# Tuning a nanobody against ribosome hibernation promoting factor

The target is ribosome hibernation promoting factor from Porphyromonas cangingivalis.

Target sequence: MKLRVQHTNFEATEKLIQYTEKKVGKLEKFYADIINAEVLLSVEKPETNHNKSAKITLVVKDDNLFAEKVADTFEEAVNQACEALEKQLDKYKDKVRGK

Starting nanobody: EVQLQASGGGLVQAGGSLRLSCAASRSINSNFLWGWYRQAPGKQRELVASIFGGDFTNYPDSVKGRFAISRDNAENTVYLQMNSLKPEDTAVYYCNTKDDLGEDFWGQGTQVTVSS

All structures and outcomes described here are computed predictions, and none has been measured in an experiment.

## The surface around target Asp63 and Phe66

The first step is Lys98Asn, in the binder's CDR3 (numbering is sequential along each chain). The lysine forms a salt bridge with target Asp63, hydrogen-bonds to the backbone of target Asn64, and lies against that residue and Phe66. Predicted binding is far weaker than for the starting design, and the variant has no reliable pose. Asparagine is neutral and short, so it probably replaces neither the charge nor the reach.

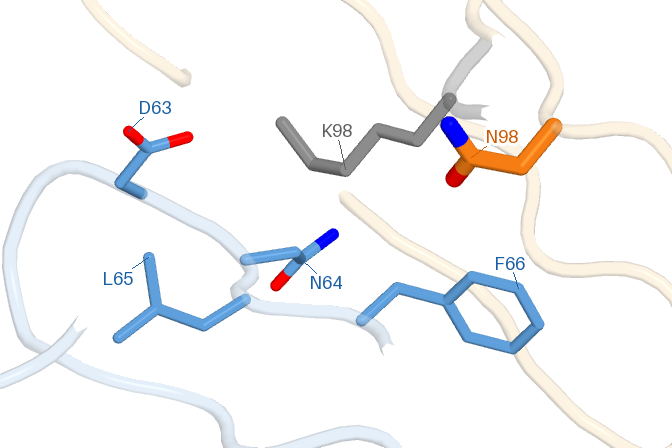
Binder Lys98Asn, with the old side chain in gray, the new one in orange, and target Asp63, Asn64, Leu65 and Phe66 in blue. These views use one predicted model apiece and draw its polar contacts as dashes; the text counts only contacts that most of the models share.

Phe52Asn changes a CDR2 ring that rests on target Glu38, Leu40, Lys55, Thr57 and Phe66. The variant underperforms the start in silico by a wide margin. Its placement is uncertain, but a small amide is unlikely to cover the nonpolar surface that these strand residues present together.

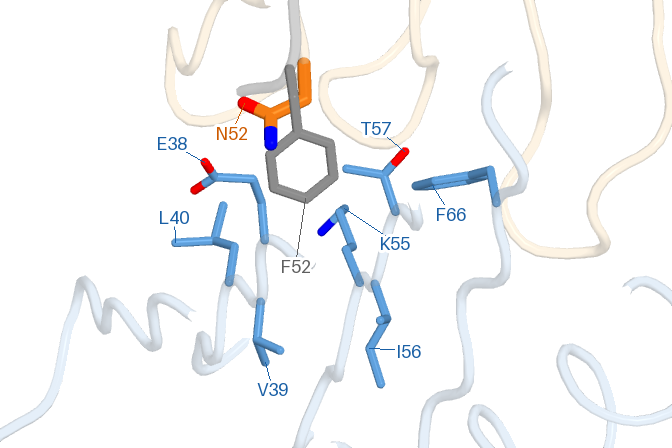
Phe52Asn, laid onto the earlier pose, with target residues including Glu38, Leu40, Lys55, Thr57 and Phe66.

In CDR1, Leu33Thr replaces a side chain that touches target Phe66. Predicted binding is greatly reduced, and no dependable contacts emerge. Threonine is shorter and more polar, and may leave the target's ring poorly covered.

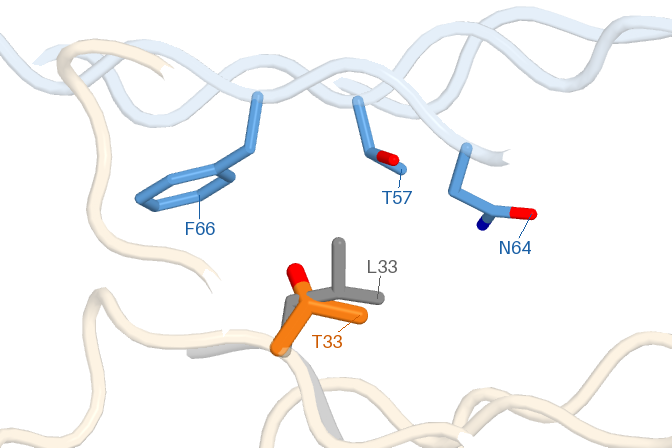
Leu33Thr, superimposed on the earlier pose, beside target Thr57, Asn64 and Phe66.

Next comes Ser50Pro + Asp100Ile. Binder Ser50, in CDR2, hydrogen-bonds to target Asn64, while Asp100, in CDR3, pairs backbone to backbone with target Glu68. This variant is expected to be a much weaker binder than the start, and it settles into no clear pose. Proline removes a hydroxyl and a backbone NH, and branched isoleucine could restrict the CDR3 loop, so either might be responsible.

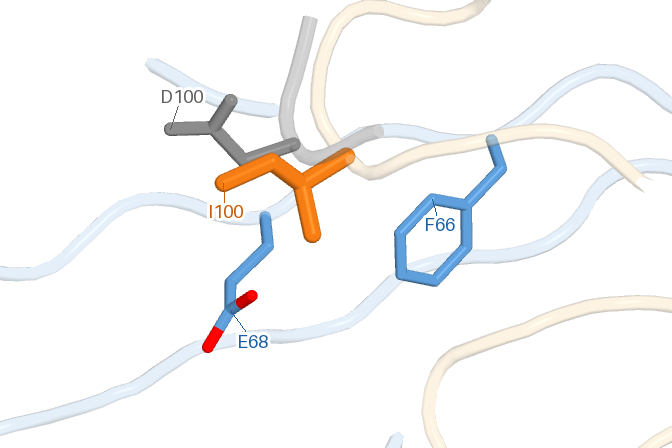
Asp100Ile near target Phe66 and Glu68.

Leu33Phe + Ser50Gly enlarges the binder residue that meets target Phe66 and removes the side chain that bonds to target Asn64. Predicted binding is much weaker. With no trustworthy model of the complex, crowding by the ring and loss of the hydrogen bond are both plausible causes.

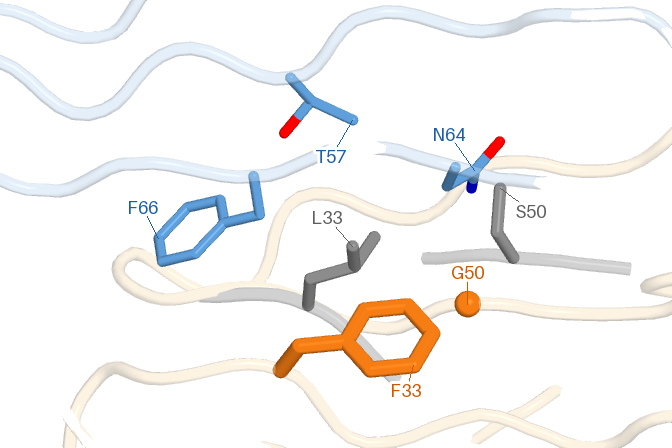
Leu33Phe + Ser50Gly with target Thr57, Asn64 and Phe66.

Ser30Glu + Lys98Thr combines a CDR1 position that has no persistent target contact with the lysine that engages target Asp63, Asn64 and Phe66. The pair underperforms heavily in silico and cannot be placed reliably. Given the Lys98Asn result, losing the lysine is the likelier cause, although the added glutamate may contribute.

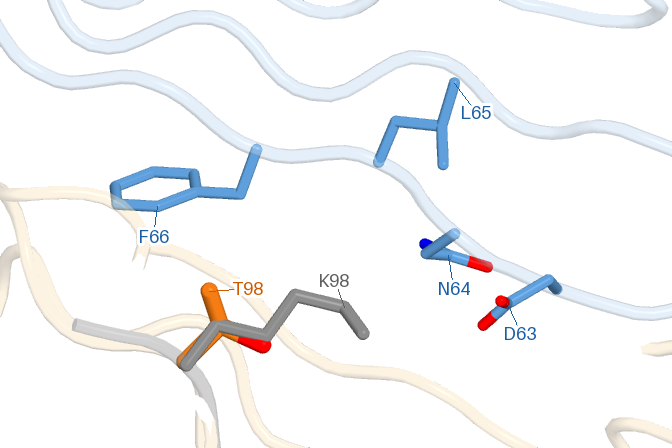
Lys98Thr, laid onto the earlier pose, with target Asp63, Asn64, Leu65 and Phe66.

## CDR3 along the target strand

Asp99Glu lengthens a CDR3 side chain that only grazes target Phe66. Predicted binding is reduced, so the starting design remains the running best. The new pose is uncertain, and so slight an original contact does not explain the loss. The aspartate may help to shape the loop.

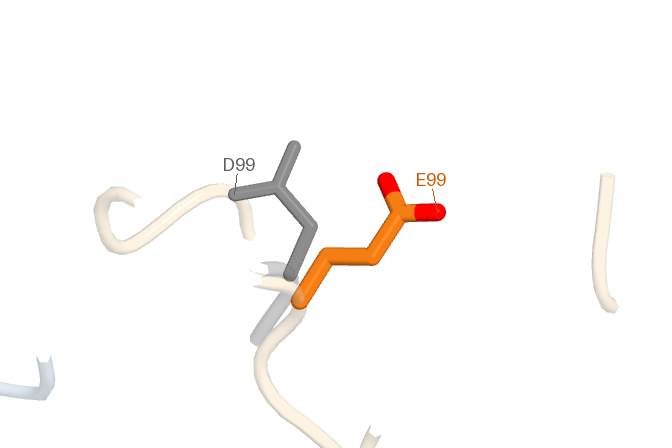
Asp99Glu, with no target residue close enough to be drawn.

Leu101Asp alters a CDR3 residue whose contact is a backbone hydrogen bond to Gln88, on a target helix. Predicted binding is improved, and this variant becomes the running best. Binder Asp101 keeps that bond and adds a salt bridge with target Lys69. The gain probably comes from giving the lysine a complementary charge, which leucine cannot offer.

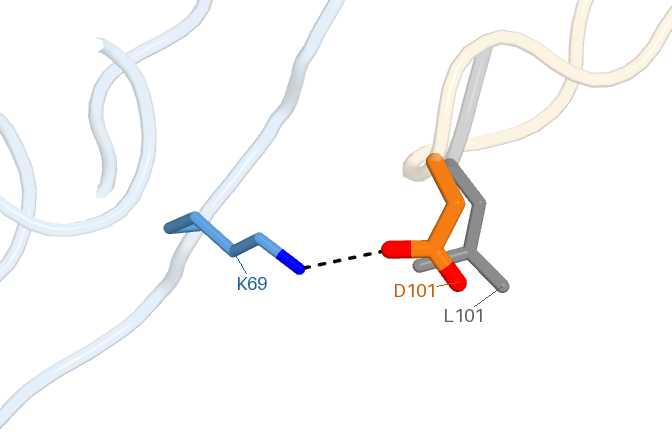
Leu101Asp beside target Lys69.

## The three loops across the target's sheet

On this new background, Leu33Met + Asp101Tyr replaces the leucine, now lying against target Asn64 and Phe66, and the aspartate that links to target Lys69 and Gln88. Predicted binding is far weaker than for the running best, with no convincing pose. Tyrosine cannot keep the salt bridge, and flexible methionine may fit less snugly than leucine, but their effects cannot be separated.

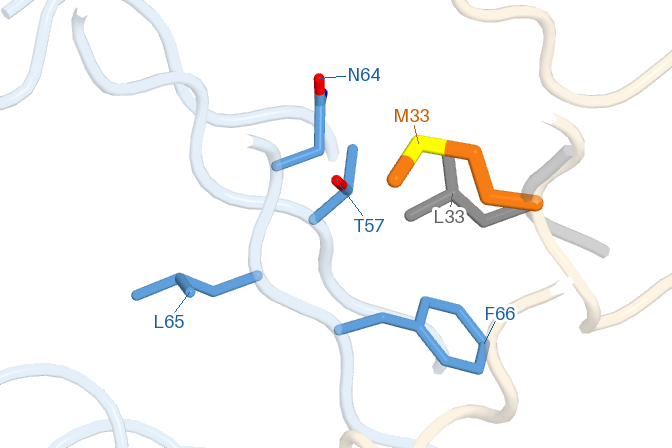
Leu33Met, superimposed on the earlier pose, with target Thr57, Asn64, Leu65 and Phe66.

Phe52Asn + Asp55Tyr lies within CDR2, where the phenylalanine covers the patch around target Leu40 and Phe66 and the aspartate just brushes target Gln6. The result is expected to be a much weaker binder. Its contacts cannot be read with confidence. Phe52Asn is costly alone, and the tyrosine evidently does not make up for it.

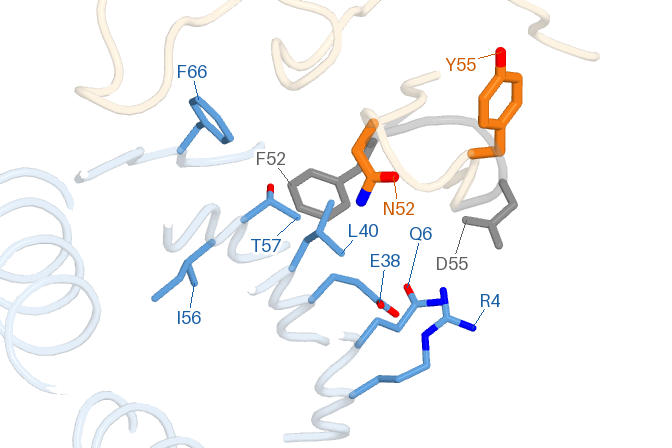
Phe52Asn + Asp55Tyr, laid onto the earlier pose, with target residues including Arg4, Gln6, Glu38, Leu40 and Phe66.

Leu33Tyr puts a phenol where the binder's leucine meets target Asn64 and Phe66. It underperforms the running best in silico, and its position on the target is unresolved. Since the smaller threonine also loses ground, this site seems to prefer a nonpolar side chain of about leucine's size.

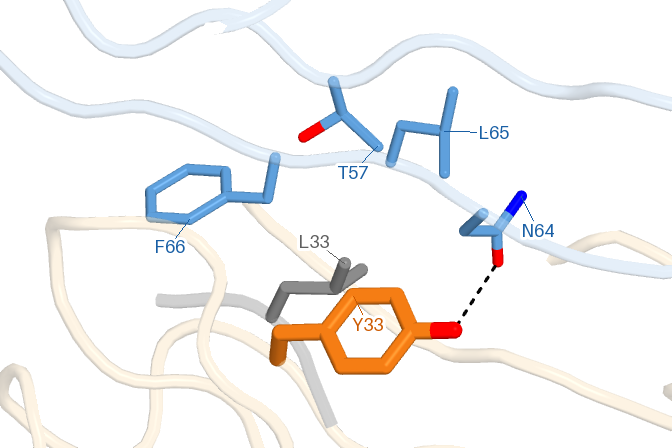
Leu33Tyr with target Thr57, Asn64, Leu65 and Phe66.

Lys98Arg keeps the positive charge of the binder residue that pairs with target Asp63, bonds to the Asn64 backbone and touches Phe66. Predicted binding is sharply reduced, and no well-defined complex results. Charge alone therefore appears insufficient: the broad guanidinium group may not suit a space that takes lysine's slender chain and compact tip.

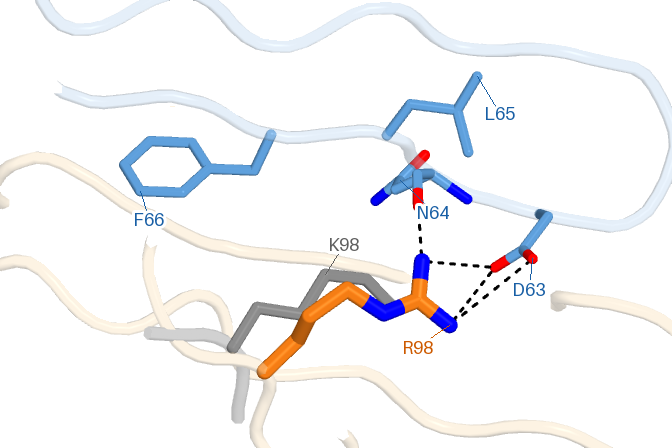
Lys98Arg with target Asp63, Asn64, Leu65 and Phe66.

Phe56Tyr + Asp100Tyr changes a CDR2 ring that now sits on target Glu38 and the CDR3 aspartate that both touches target Glu68 and pairs with its backbone. The variant falls far below the running best in predicted binding. Without a reliable pose, it is unclear whether the extra hydroxyl in CDR2, the extra bulk in CDR3 or both are to blame.

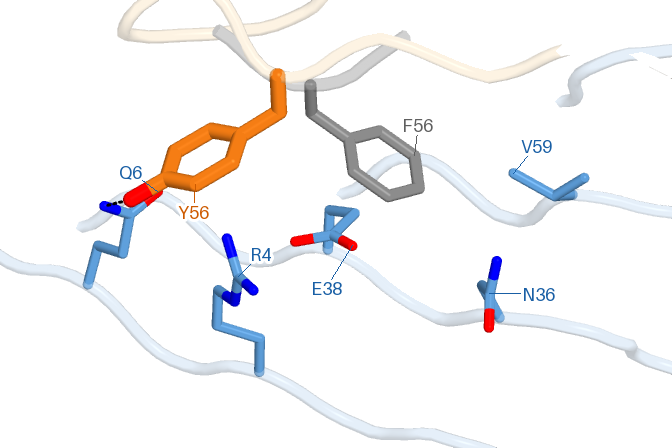
Phe56Tyr among target Arg4, Gln6, Asn36, Glu38 and Val59.

## The flanks near target Glu68 and Val59

Gly54Asp + Asp100Gly adds a carboxylate at a CDR2 position with no lasting target contact and removes the one lying against target Glu68. Predicted binding is stronger, and both substitutions join Leu101Asp in the running best. Binder Asp54 still has no steady partner, while Gly100 keeps the backbone hydrogen bond to target Glu68 without the packing. Relief of repulsion between the two acids is a reasonable explanation, as is glycine's backbone freedom, but neither substitution is tested alone.

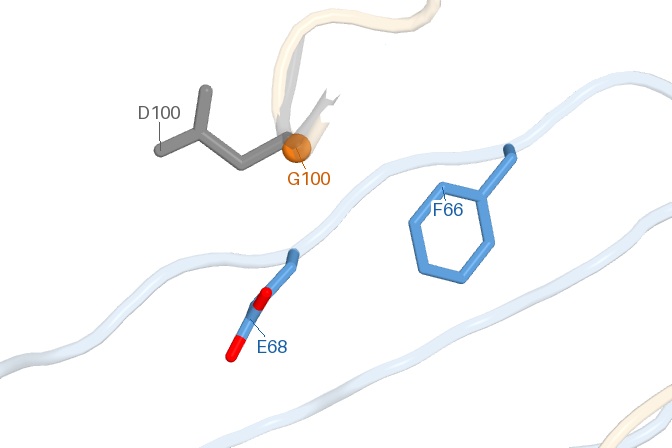
Asp100Gly beside target Phe66 and Glu68.

Asn58Tyr replaces a CDR2 residue that, in the running best, leans on target Val59. It outperforms that design in silico and is carried forward. The tyrosine reaches target Ile35 as well as Val59, and covering these branched, nonpolar side chains probably accounts for the gain. Elsewhere, binder Tyr37 gains packing against target Asp63, and binder Asp101 loses its backbone bond to target Gln88, which suggests that this bond is dispensable.

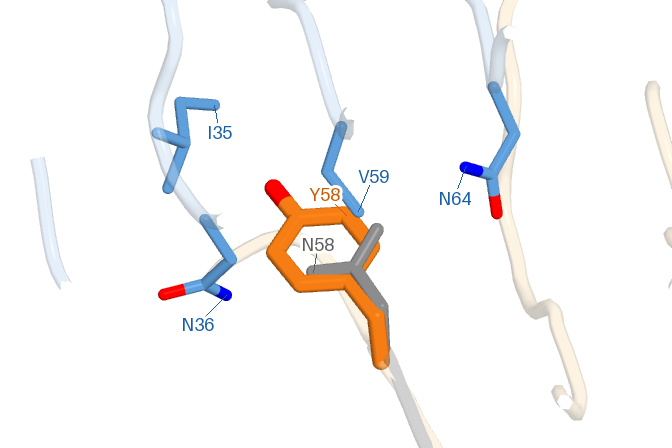
Asn58Tyr with target Ile35, Asn36, Val59 and Asn64.

## CDR1 and CDR3 at target Asn64

Leu33Tyr + Lys98Arg combines substitutions at binder residues that both lie against target Asn64 and Phe66. The lysine also touches target Leu65 and makes its salt bridge and hydrogen bond as before. Predicted binding is far weaker, and neither substitution is kept.

Here the new contacts can be read. Binder Tyr33 hydrogen-bonds to target Asn64 and rests on it, but leaves Phe66. Binder Arg98 keeps the salt bridge to target Asp63, the bond to the Asn64 backbone and the Phe66 contact, but no longer packs against Asn64 or Leu65. Meanwhile, binder Phe52 loses target Leu40, Lys55 and Phe66. The larger side chains probably shift the nanobody enough to lift that ring, a cost that a new hydrogen bond does not repay.

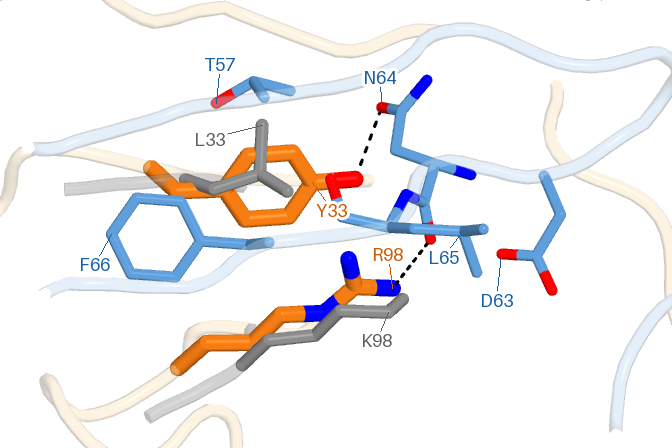
Leu33Tyr + Lys98Arg with target Thr57, Asp63, Asn64, Leu65 and Phe66.

## The whole interface

The best design overall carries Gly54Asp + Asn58Tyr + Asp100Gly + Leu101Asp. It is expected to be a much stronger binder than the start, although confidence in its modelled interface is only moderate.

Final nanobody: EVQLQASGGGLVQAGGSLRLSCAASRSINSNFLWGWYRQAPGKQRELVASIFGDDFTYYPDSVKGRFAISRDNAENTVYLQMNSLKPEDTAVYYCNTKDGDGEDFWGQGTQVTVSS

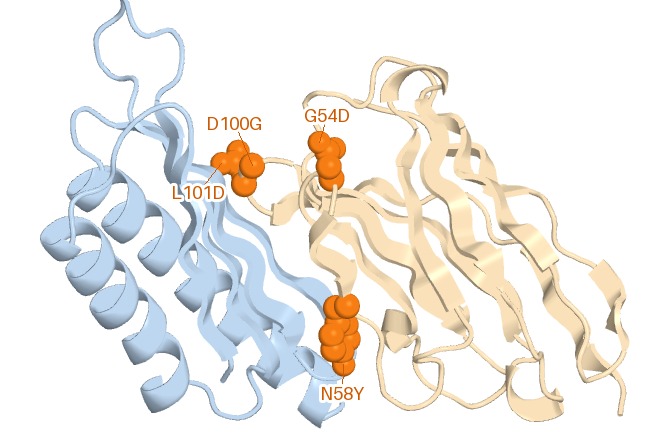
The final complex, with the target in pale blue, the binder in pale orange and the side chains that differ from the start as orange spheres.

The predictions favor a binder that encloses target Phe66 and satisfies the polar groups beside it. Binder Phe32, Leu33 and Phe52 supply the nonpolar cover, with an aromatic ring preferred at 52 and a medium-sized aliphatic chain at 33. Position 98 calls for lysine, which meets target Asp63 and the Asn64 backbone and fares better than arginine. Binder Ser50 bonds to target Asn64, and framework Tyr37 and Leu47 hold the target's Asp62 and Asp63 region. Binder Glu46 sits near the like charge of target Asp62, a possible liability that no step examines.

Around this core, the predictions favor an acid at binder position 101 for target Lys69 and a tyrosine at 58 for target Ile35 and Val59. Glycine at binder position 100, introduced together with Asp54, is enough to preserve the backbone pairing with target Glu68. They disfavor small polar replacements at binder positions 33, 52 and 98, extra bulk at 33 or 98, and lengthening Asp99. Replacing binder Ser50 or placing a large residue at 100 also looks risky, though that evidence comes only from paired substitutions.